Design review of a minibinder against an EthD family reductase

The target was an EthD family reductase from Bacteroidota.

Target sequence: MFKVTIFYPVKENDWFDMEYYLQKHVPLSRSVFGKSLKGLAIEEAYNDEKNETYQYLYKVIGHLFFEKVEDFYLNFLPNEELLRKDSENYTNVDPILQICRVIVCDHYE

Starting binder sequence: SLEEFLADVPGDLRPHVEGFYIAALLVAAREKDPEKAARAIPEMLRDMLERSGLDPERKKELRRLLARAYARIVEELGVEPDPELDPDQ

This is the structural model for those sequences.
């Protein structure tokens, strides 16, 4: 199992339209990867107003799960420009991407 | 090298060929069963053509370029070639 993480860093004068992202960009990404996409998670930074020393580095983090890493390259590279162009509709932040092998992925209740 | 191979690929088709080349190399390097690799790589090529959204003339050119990439991978890794993927067709 592999995960591609998309980080949107905090920067000066940044903006992020979460509604467009969730309603337009994420469905576009699902269409791009099709059946190869085995999981998706979208995270928004927690703002702890009671703890002034708490700071976050990323406004939004996306997680795309794949069984095989080649499925990411096969689908992403032909559509990279399409996805990049669409990002102009929801943010001025350039994302950072990282590909990882998933070693453990547990969920406790 | 991948960059040397891509140098001759038209700019509009280069992302497709790059995606295929990287994916095919990963399959060939990981897959220990050469018959499984030999079937998976051609299937990836056909799937990419089908999903490309290109007109028939551009699809024909893309197929030719992908078949050349496949031929290079077959030669480097000793995988049995799919006879239907002749880059000169």
């Amino acid at each position: 199992m592999f995960k591609v993480t998309i980080f949107y860093p905090v920067k000066e004068n940044d903006w992020f339209d979460m509604e467009y992202y969730l309603q337009k960009h994420v469905p576009l990404s699902r269409s791009v990867f099709g059946k190869s996409l085995k999981g998706l998670a979208i995270e928004e930074a927690y703002n702890d107003e009671k703890n002034e020393t708490y700071q976050y580095l990323y406004k939004v983090i996306g997680h795309l799960f794949f069984e095989k890493v080649e499925d990411f390259y096969l689908n992403f590279l032909p559509n990279e420009e399409l996805l990049r162009k669409d990002s102009e509709n929801y943010t001025n932040v350039d994302p950072i991407l990282q590909i990882c092998r998933v070693i453990v992925c547990d969920h406790y209740e | 090298s991948l960059e040397e191979f891509l140098a001759d690929v038209p700019g509009d088709l280069r992302p497709h060929v790059e995606g295929f080349y990287i994916a095919a190399l990963l399959v060939a390097a990981r897959e220990k069963d050469p018959e499984k690799a030999a079937r998976a790589i051609p299937e990836m090529l056909r799937d990419m053509l089908e999903r490309s959204g290109l007109d028939p003339e551009r699809k024909k050119e893309l197929r030719r370029l992908l078949a050349r990439a496949y031929a290079r991978i077959v030669e480097e890794l000793g995988v049995e070639p799919d006879p239907e993927l002749d880059p000169d067709q």

Binding was never measured; every structure and outcome here is a computed prediction.

The G19A variant's predicted grip on the target was tighter than that of the starting design. With Gly19 in helix 2, the binder had no reliable placement, whereas Ala19 nestled against target Leu74, Leu77 and Pro78. The added methyl group probably filled a small hydrophobic space, and alanine also favors a helix more than glycine does. This variant became the running best.

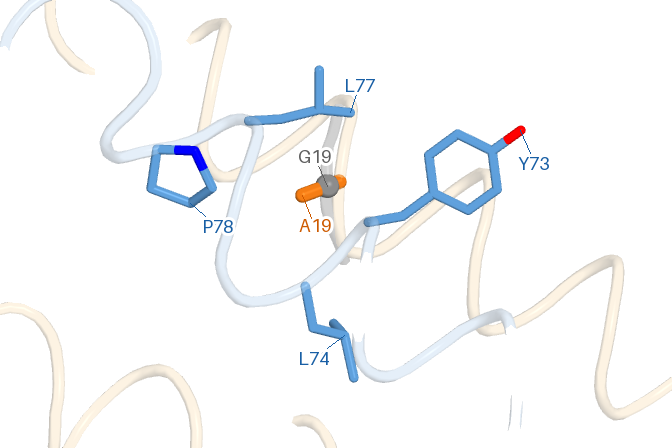
G19A is shown with the old side chain in gray, the new one in orange, and target Tyr73, Leu74, Leu77 and Pro78 in blue. Each close-up shows one of several predicted models, with close polar atoms joined by dashes; the discussion ignores those that don't recur across predictions.

Carrying A23L, the binder was severely impaired in predicted binding relative to the running best. Ala23, one turn further along helix 2, had rested against target Glu70 and Leu74, and with leucine there no dependable complex emerged. The larger side chain probably did not fit, and Ala23 stayed.

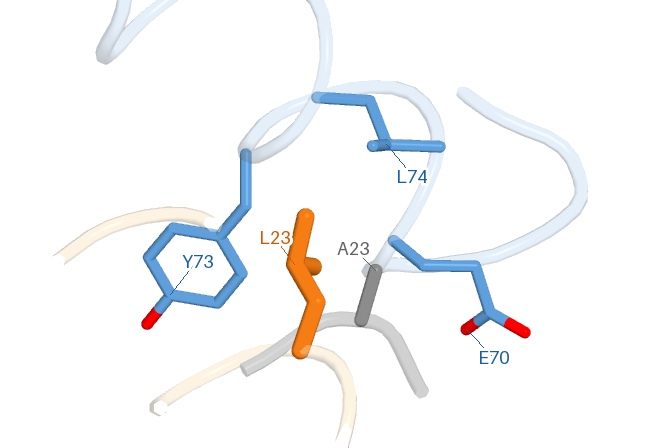
A23L is shown with target Glu70, Tyr73 and Leu74.

Against the running best, H16Y, F20L, I22R and R30M together were predicted to make a far poorer binder. On helix 2, His16 had met target Pro78, Phe20 had grazed target Leu74, and Ile22 had leaned on target Tyr73. Binder Arg30 had formed a salt bridge with target Glu70, close to the like charge of target Lys68. The variant could not be placed reliably and was dropped, with no single substitution identifiable as the cause.

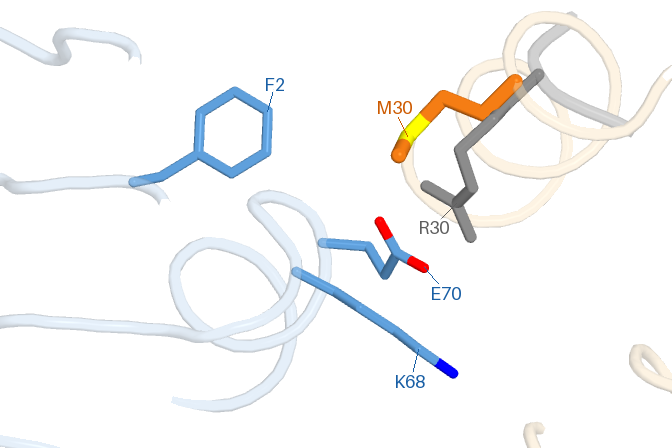
R30M is overlaid on the earlier pose beside target Phe2, Lys68 and Glu70.

Judged against the running best, P15T greatly diminished modelled binding and was discarded. Pro15 in helix 2 had only brushed target Leu77 and Pro78, yet Thr15 left the binder's position uncertain. Such light contacts did not explain the loss; proline's rigid backbone may have helped shape the helix.

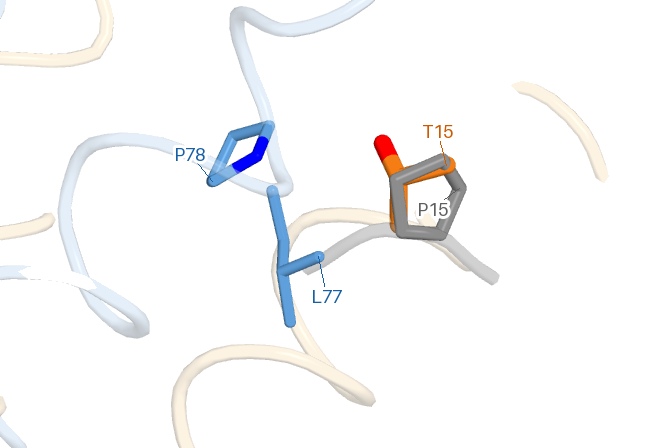
P15T is shown with target Leu77 and Pro78.

Predicted affinity rose with L25V, which was carried forward. Neither leucine nor valine at this helix 2 position made lasting contact with the target. Elsewhere, binder Arg30 no longer sat close to target Lys68, so a small shift may have eased the repulsion between these positive charges.

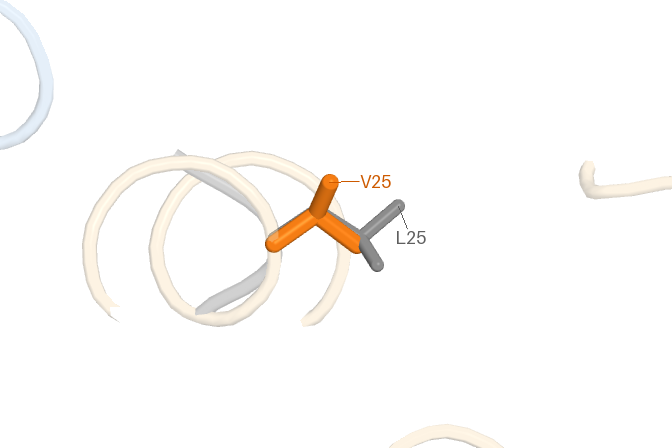
L25V is shown with no target residue near enough to draw.

With F20W, I22Y, L26Y and M48W, the binder was predicted to hold the target much less firmly. Binder Phe20 and, on helix 3, Met48 had skimmed target Leu74. Binder Ile22 and Leu26 had both met target Tyr73, with Leu26 also reaching target Glu70. No clear binding arrangement remained, perhaps because the bulky rings crowded the interface, and the set was rejected.

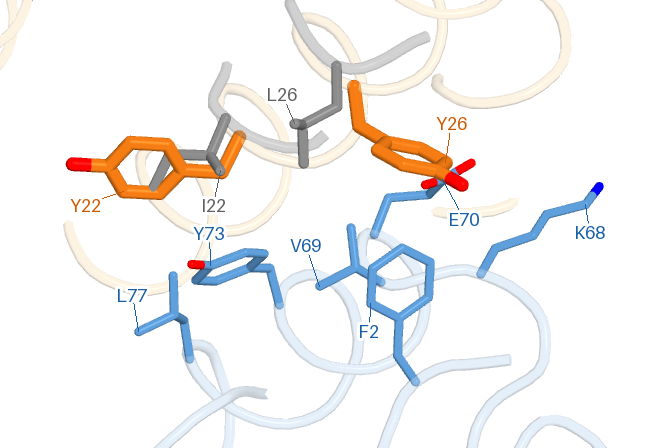
L26Y and I22Y are overlaid on the earlier pose near target Val69, Glu70, Tyr73 and Leu77.

The modelled grip of the variant with A23S and R51N was far looser than before, and neither substitution was kept. Binder Ala23 had fitted against target Glu70 and Leu74, while Arg51 on helix 3 had hydrogen-bonded to target Asn75. The new complex was poorly defined. Burying a serine hydroxyl beside a leucine may have been costly, but that substitution was not tested alone.

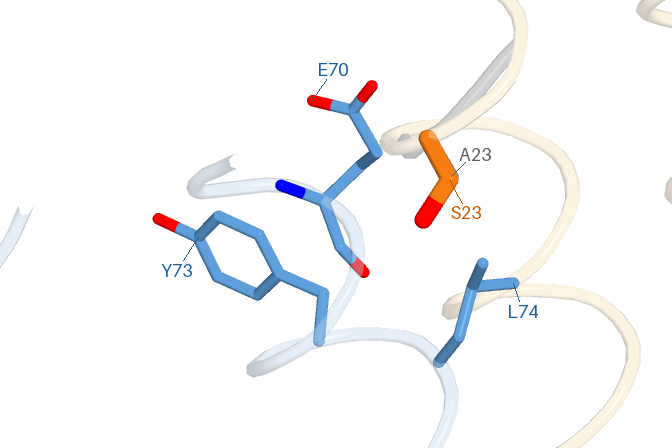
A23S is overlaid on the earlier pose beside target Glu70, Tyr73 and Leu74.

Carrying P15T again, now alongside Val25, the binder was badly impaired in predicted binding. The faint contacts of binder Pro15 with target Leu77 and Pro78 once more gave way to an uncertain placement. The repeat was consistent with a structural role for the proline, which stayed.

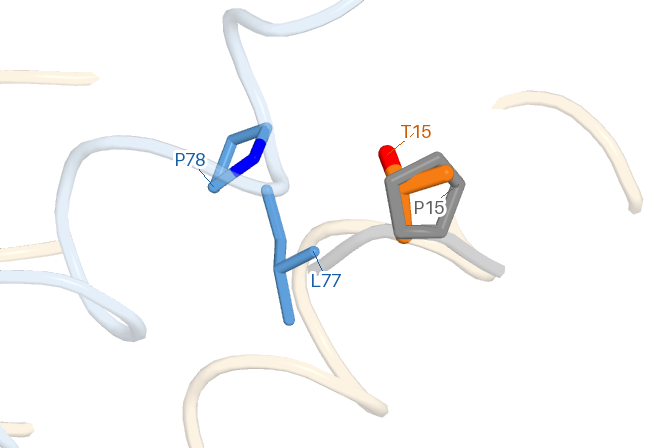
P15T is drawn beside target Leu77 and Pro78.

Against the running best, R51F was predicted to yield a much poorer binder and was set aside. Binder Arg51 had donated a hydrogen bond to target Asn75, and with Phe51 there was no trustworthy fit. Either the missing bond or the arrival of a hydrophobic ring at a polar site could have been responsible.

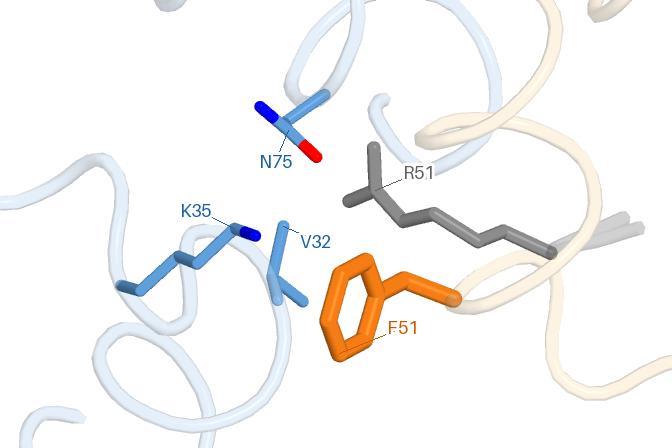
R51F is shown with target Val32, Lys35 and Asn75.

Judged against the running best, E18F with A19W sharply diminished computed binding. Binder Glu18 had lain against target Leu77, and binder Ala19 against target Leu77 and Pro78, but the aromatic pair found no settled position and was dropped. Tryptophan probably overfilled the space that suited alanine, although Phe18 may have contributed.

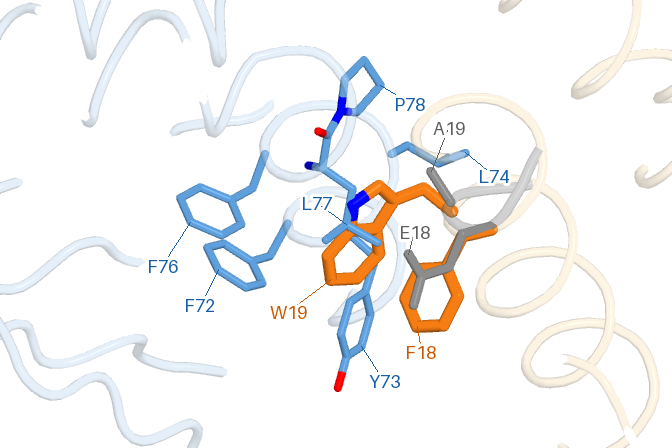
A19W and E18F are overlaid on the earlier pose near target Tyr73, Leu74, Leu77 and Pro78.

For A19Q, L26F, V27N and R30G together, predicted affinity fell steeply. Binder Ala19 had contacted target Leu77 and Pro78, while binder Leu26, Val27 and Arg30 had all converged on target Glu70. The variant lacked a reliable placement and was not kept. Glycine could not replace the salt bridge and tends to weaken helices, but added bulk or polarity at the other sites was also a plausible cause.

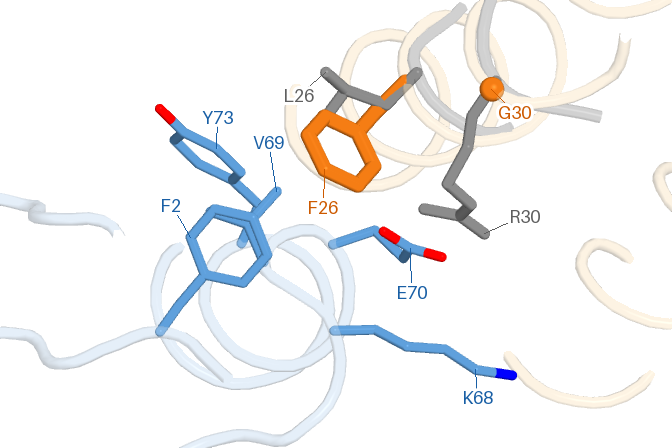
L26F and R30G are overlaid on the earlier pose near target Lys68, Val69, Glu70 and Tyr73.

With P15L, A19L, F20I and R30K, the modelled binder held the target far less firmly, so the running best stood. Binder Pro15, Ala19 and Phe20 had faced the hydrophobic patch of target Leu74, Leu77 and Pro78, and binder Arg30 had paired with target Glu70. No new contacts could be assigned with confidence. Lysine preserved the charge, so losing the proline or enlarging Ala19 seemed likelier explanations, though neither was isolated here.

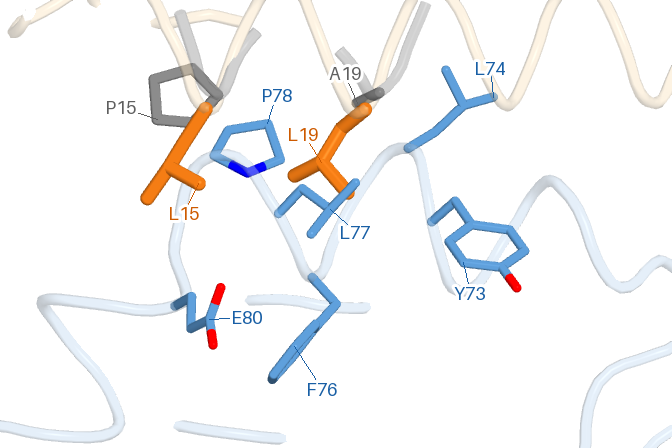
A19L and P15L are overlaid on the earlier pose near target Leu74, Leu77 and Pro78.

The predicted grip of the variant with S1G and E18K was tighter than before, and both were carried forward. Binder position 1, in a loop, had no lasting target contact as serine or glycine. Binder Lys18 touched target Leu77 more lightly than Glu18 had, so the contacts did not explain the gain.

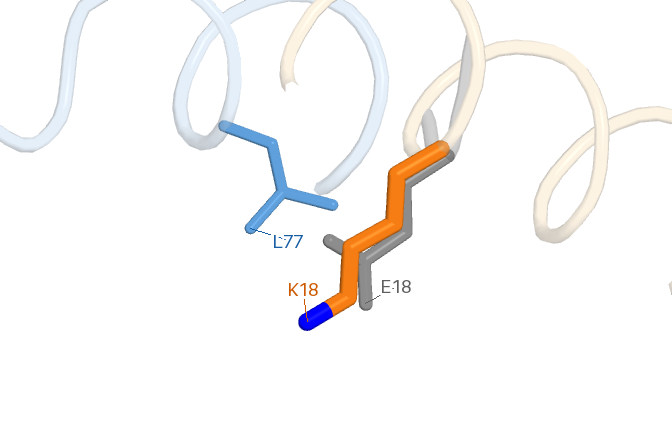
E18K is shown with target Leu77.

Carrying P42A, the binder was essentially unchanged in predicted binding. Neither proline nor alanine at this helix 3 position engaged the target steadily, and the running best kept Pro42.

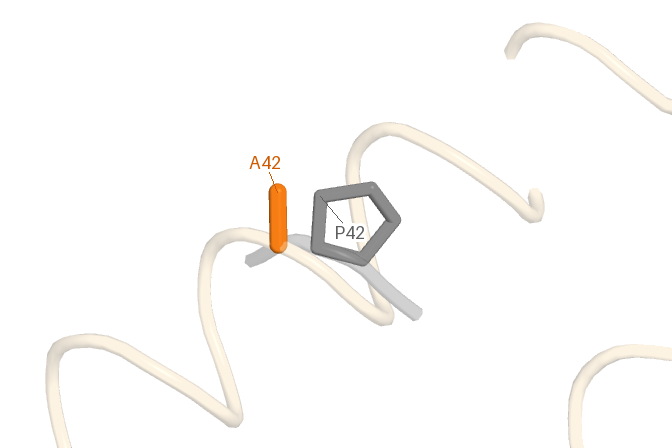
P42A is shown with no target residue within drawing range.

Against the running best, K36E, P42A, M44I and R51K were predicted to make a better binder, and all four helix 3 substitutions were kept. Ile44 lay against target Leu74 as Met44 had, while binder positions 36 and 42 still made no steady contact. Binder Leu26 gained contact with target Val69 and binder Val27 lost contact with target Glu70, suggesting a small repositioning. Binder Lys51 gave up the hydrogen bond to target Asn75, so that bond appeared dispensable, and its loss alone probably did not explain R51F.

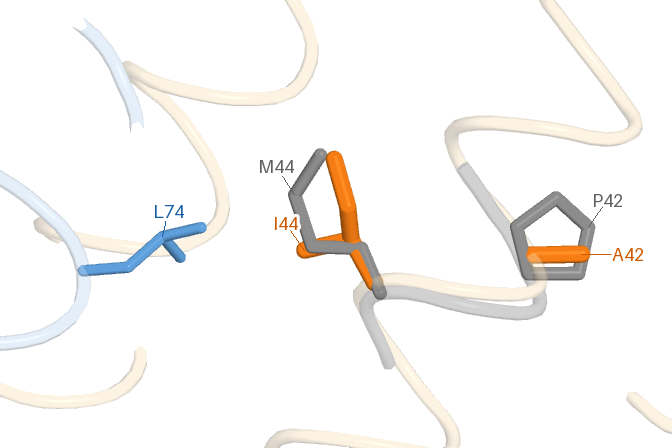
M44I and P42A are shown with target Leu74.

Judged against the running best, P10S, A19L, F20K and A23S greatly reduced predicted binding and were discarded. Binder Pro10 lay in a loop with no regular target contact, but binder Ala19, Ala23 and, lightly, Phe20 had all touched target Leu74. The variant had no well-defined bound position, possibly because it brought bulk, a charge and a hydroxyl around that one hydrophobic side chain.

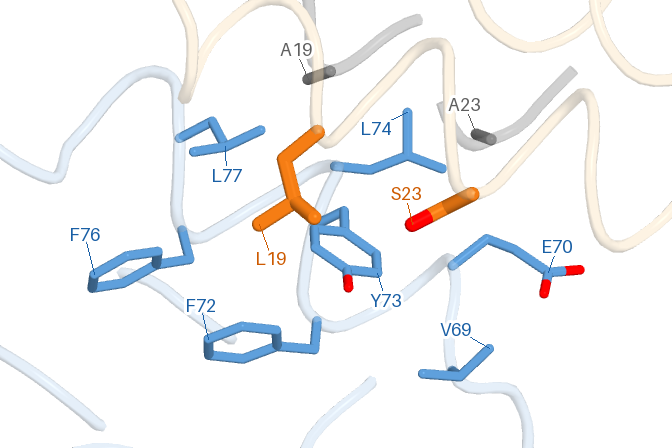
A19L and A23S are overlaid on the earlier pose near target Glu70, Tyr73, Leu74 and Leu77.

For H16W, I22S, R30K and I44M, computed affinity dropped sharply, and none was kept. Binder His16, Ile22, Arg30 and Ile44 had engaged target Pro78, Tyr73, Glu70 and Leu74, respectively, and afterward the complex was uncertain. Met44 had served in earlier designs, so suspicion fell on the other three: a bulky tryptophan, a serine offering little hydrophobic surface, and a lysine with less reach than arginine.

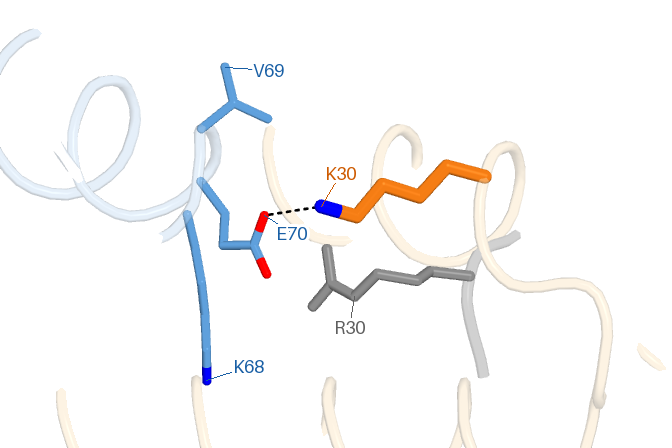
R30K is shown with target Lys68, Val69 and Glu70.

With F20V, L45V, E75R and E84D, the binder was predicted to hold the target more firmly and became the running best. Binder Val20 grazed target Leu74 just as Phe20 had. Binder positions 45 in helix 3, 75 in helix 4 and 84 in a loop had no sustained target contact before or after. Binder Met48, however, now settled against target Leu74 and Pro78. The smaller valines may have given it room, though no substitution could be credited alone.

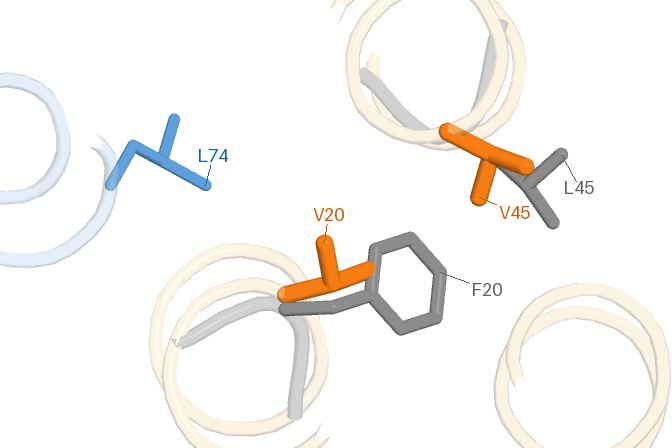
F20V and L45V are shown with target Leu74.

The H16L variant's predicted grip was about as tight as before. Binder Leu16 covered target Pro78 as histidine had, suggesting that this contact needed no polar group, while binder Met48 lost its contact with target Leu74. His16 was retained.

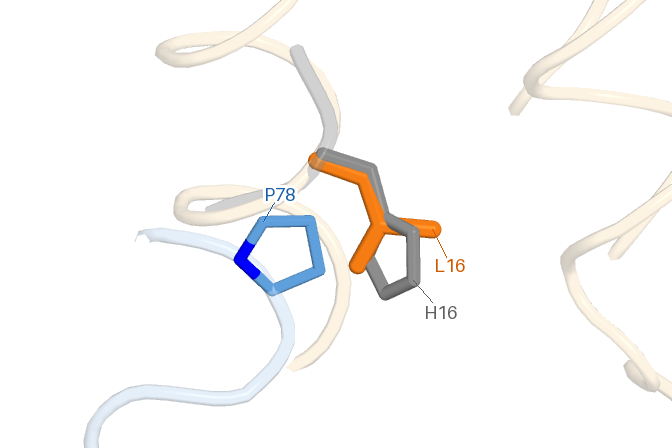
H16L is shown with target Pro78.

The best design overall carried S1G, E18K, G19A, F20V, L25V, K36E, P42A, M44I, L45V, R51K, E75R and E84D. It was predicted to bind far better than the starting design, with a confidently modelled interface.

Final binder sequence: GLEEFLADVPGDLRPHVKAVYIAAVLVAAREKDPEEAARAIAEIVRDMLEKSGLDPERKKELRRLLARAYARIVRELGVEPDPDLDPDQ

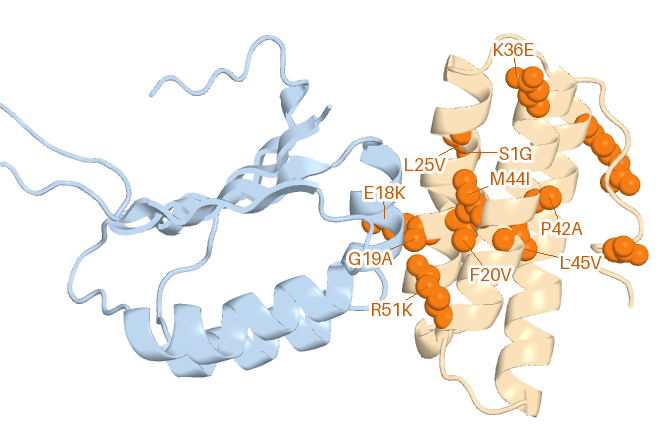
The whole final complex is shown with the target in pale blue, the binder in pale orange, and side chains that differ from the start as orange spheres.

The predictions favored a binder helix lying close along the target's surface from Val69 to Pro78, with small residues at its center: Ala19 against target Leu74, Leu77 and Pro78, and Ala23 against target Glu70 and Leu74. Medium-sized hydrophobic side chains surrounded them, with binder Ile22 on target Tyr73, binder Leu26 on target Val69, Glu70 and Tyr73, and binder Ile44 and Met48 on target Leu74. At one end, binder Arg30 supplied a positive partner for target Glu70. At the other, histidine or leucine at binder position 16 covered target Pro78, and binder Lys18 lay along target Leu77.

The predictions argued most directly against leucine at binder position 23, threonine in place of Pro15, and phenylalanine at position 51, each very costly alone. Every variant that enlarged binder Ala19, put serine at 23, or replaced Ile22, Leu26 or Arg30 also fared badly, though always with other substitutions present. Once Ala19 was in place, the predicted gains came from preserving those central contacts and adjusting residues beside them or away from the interface.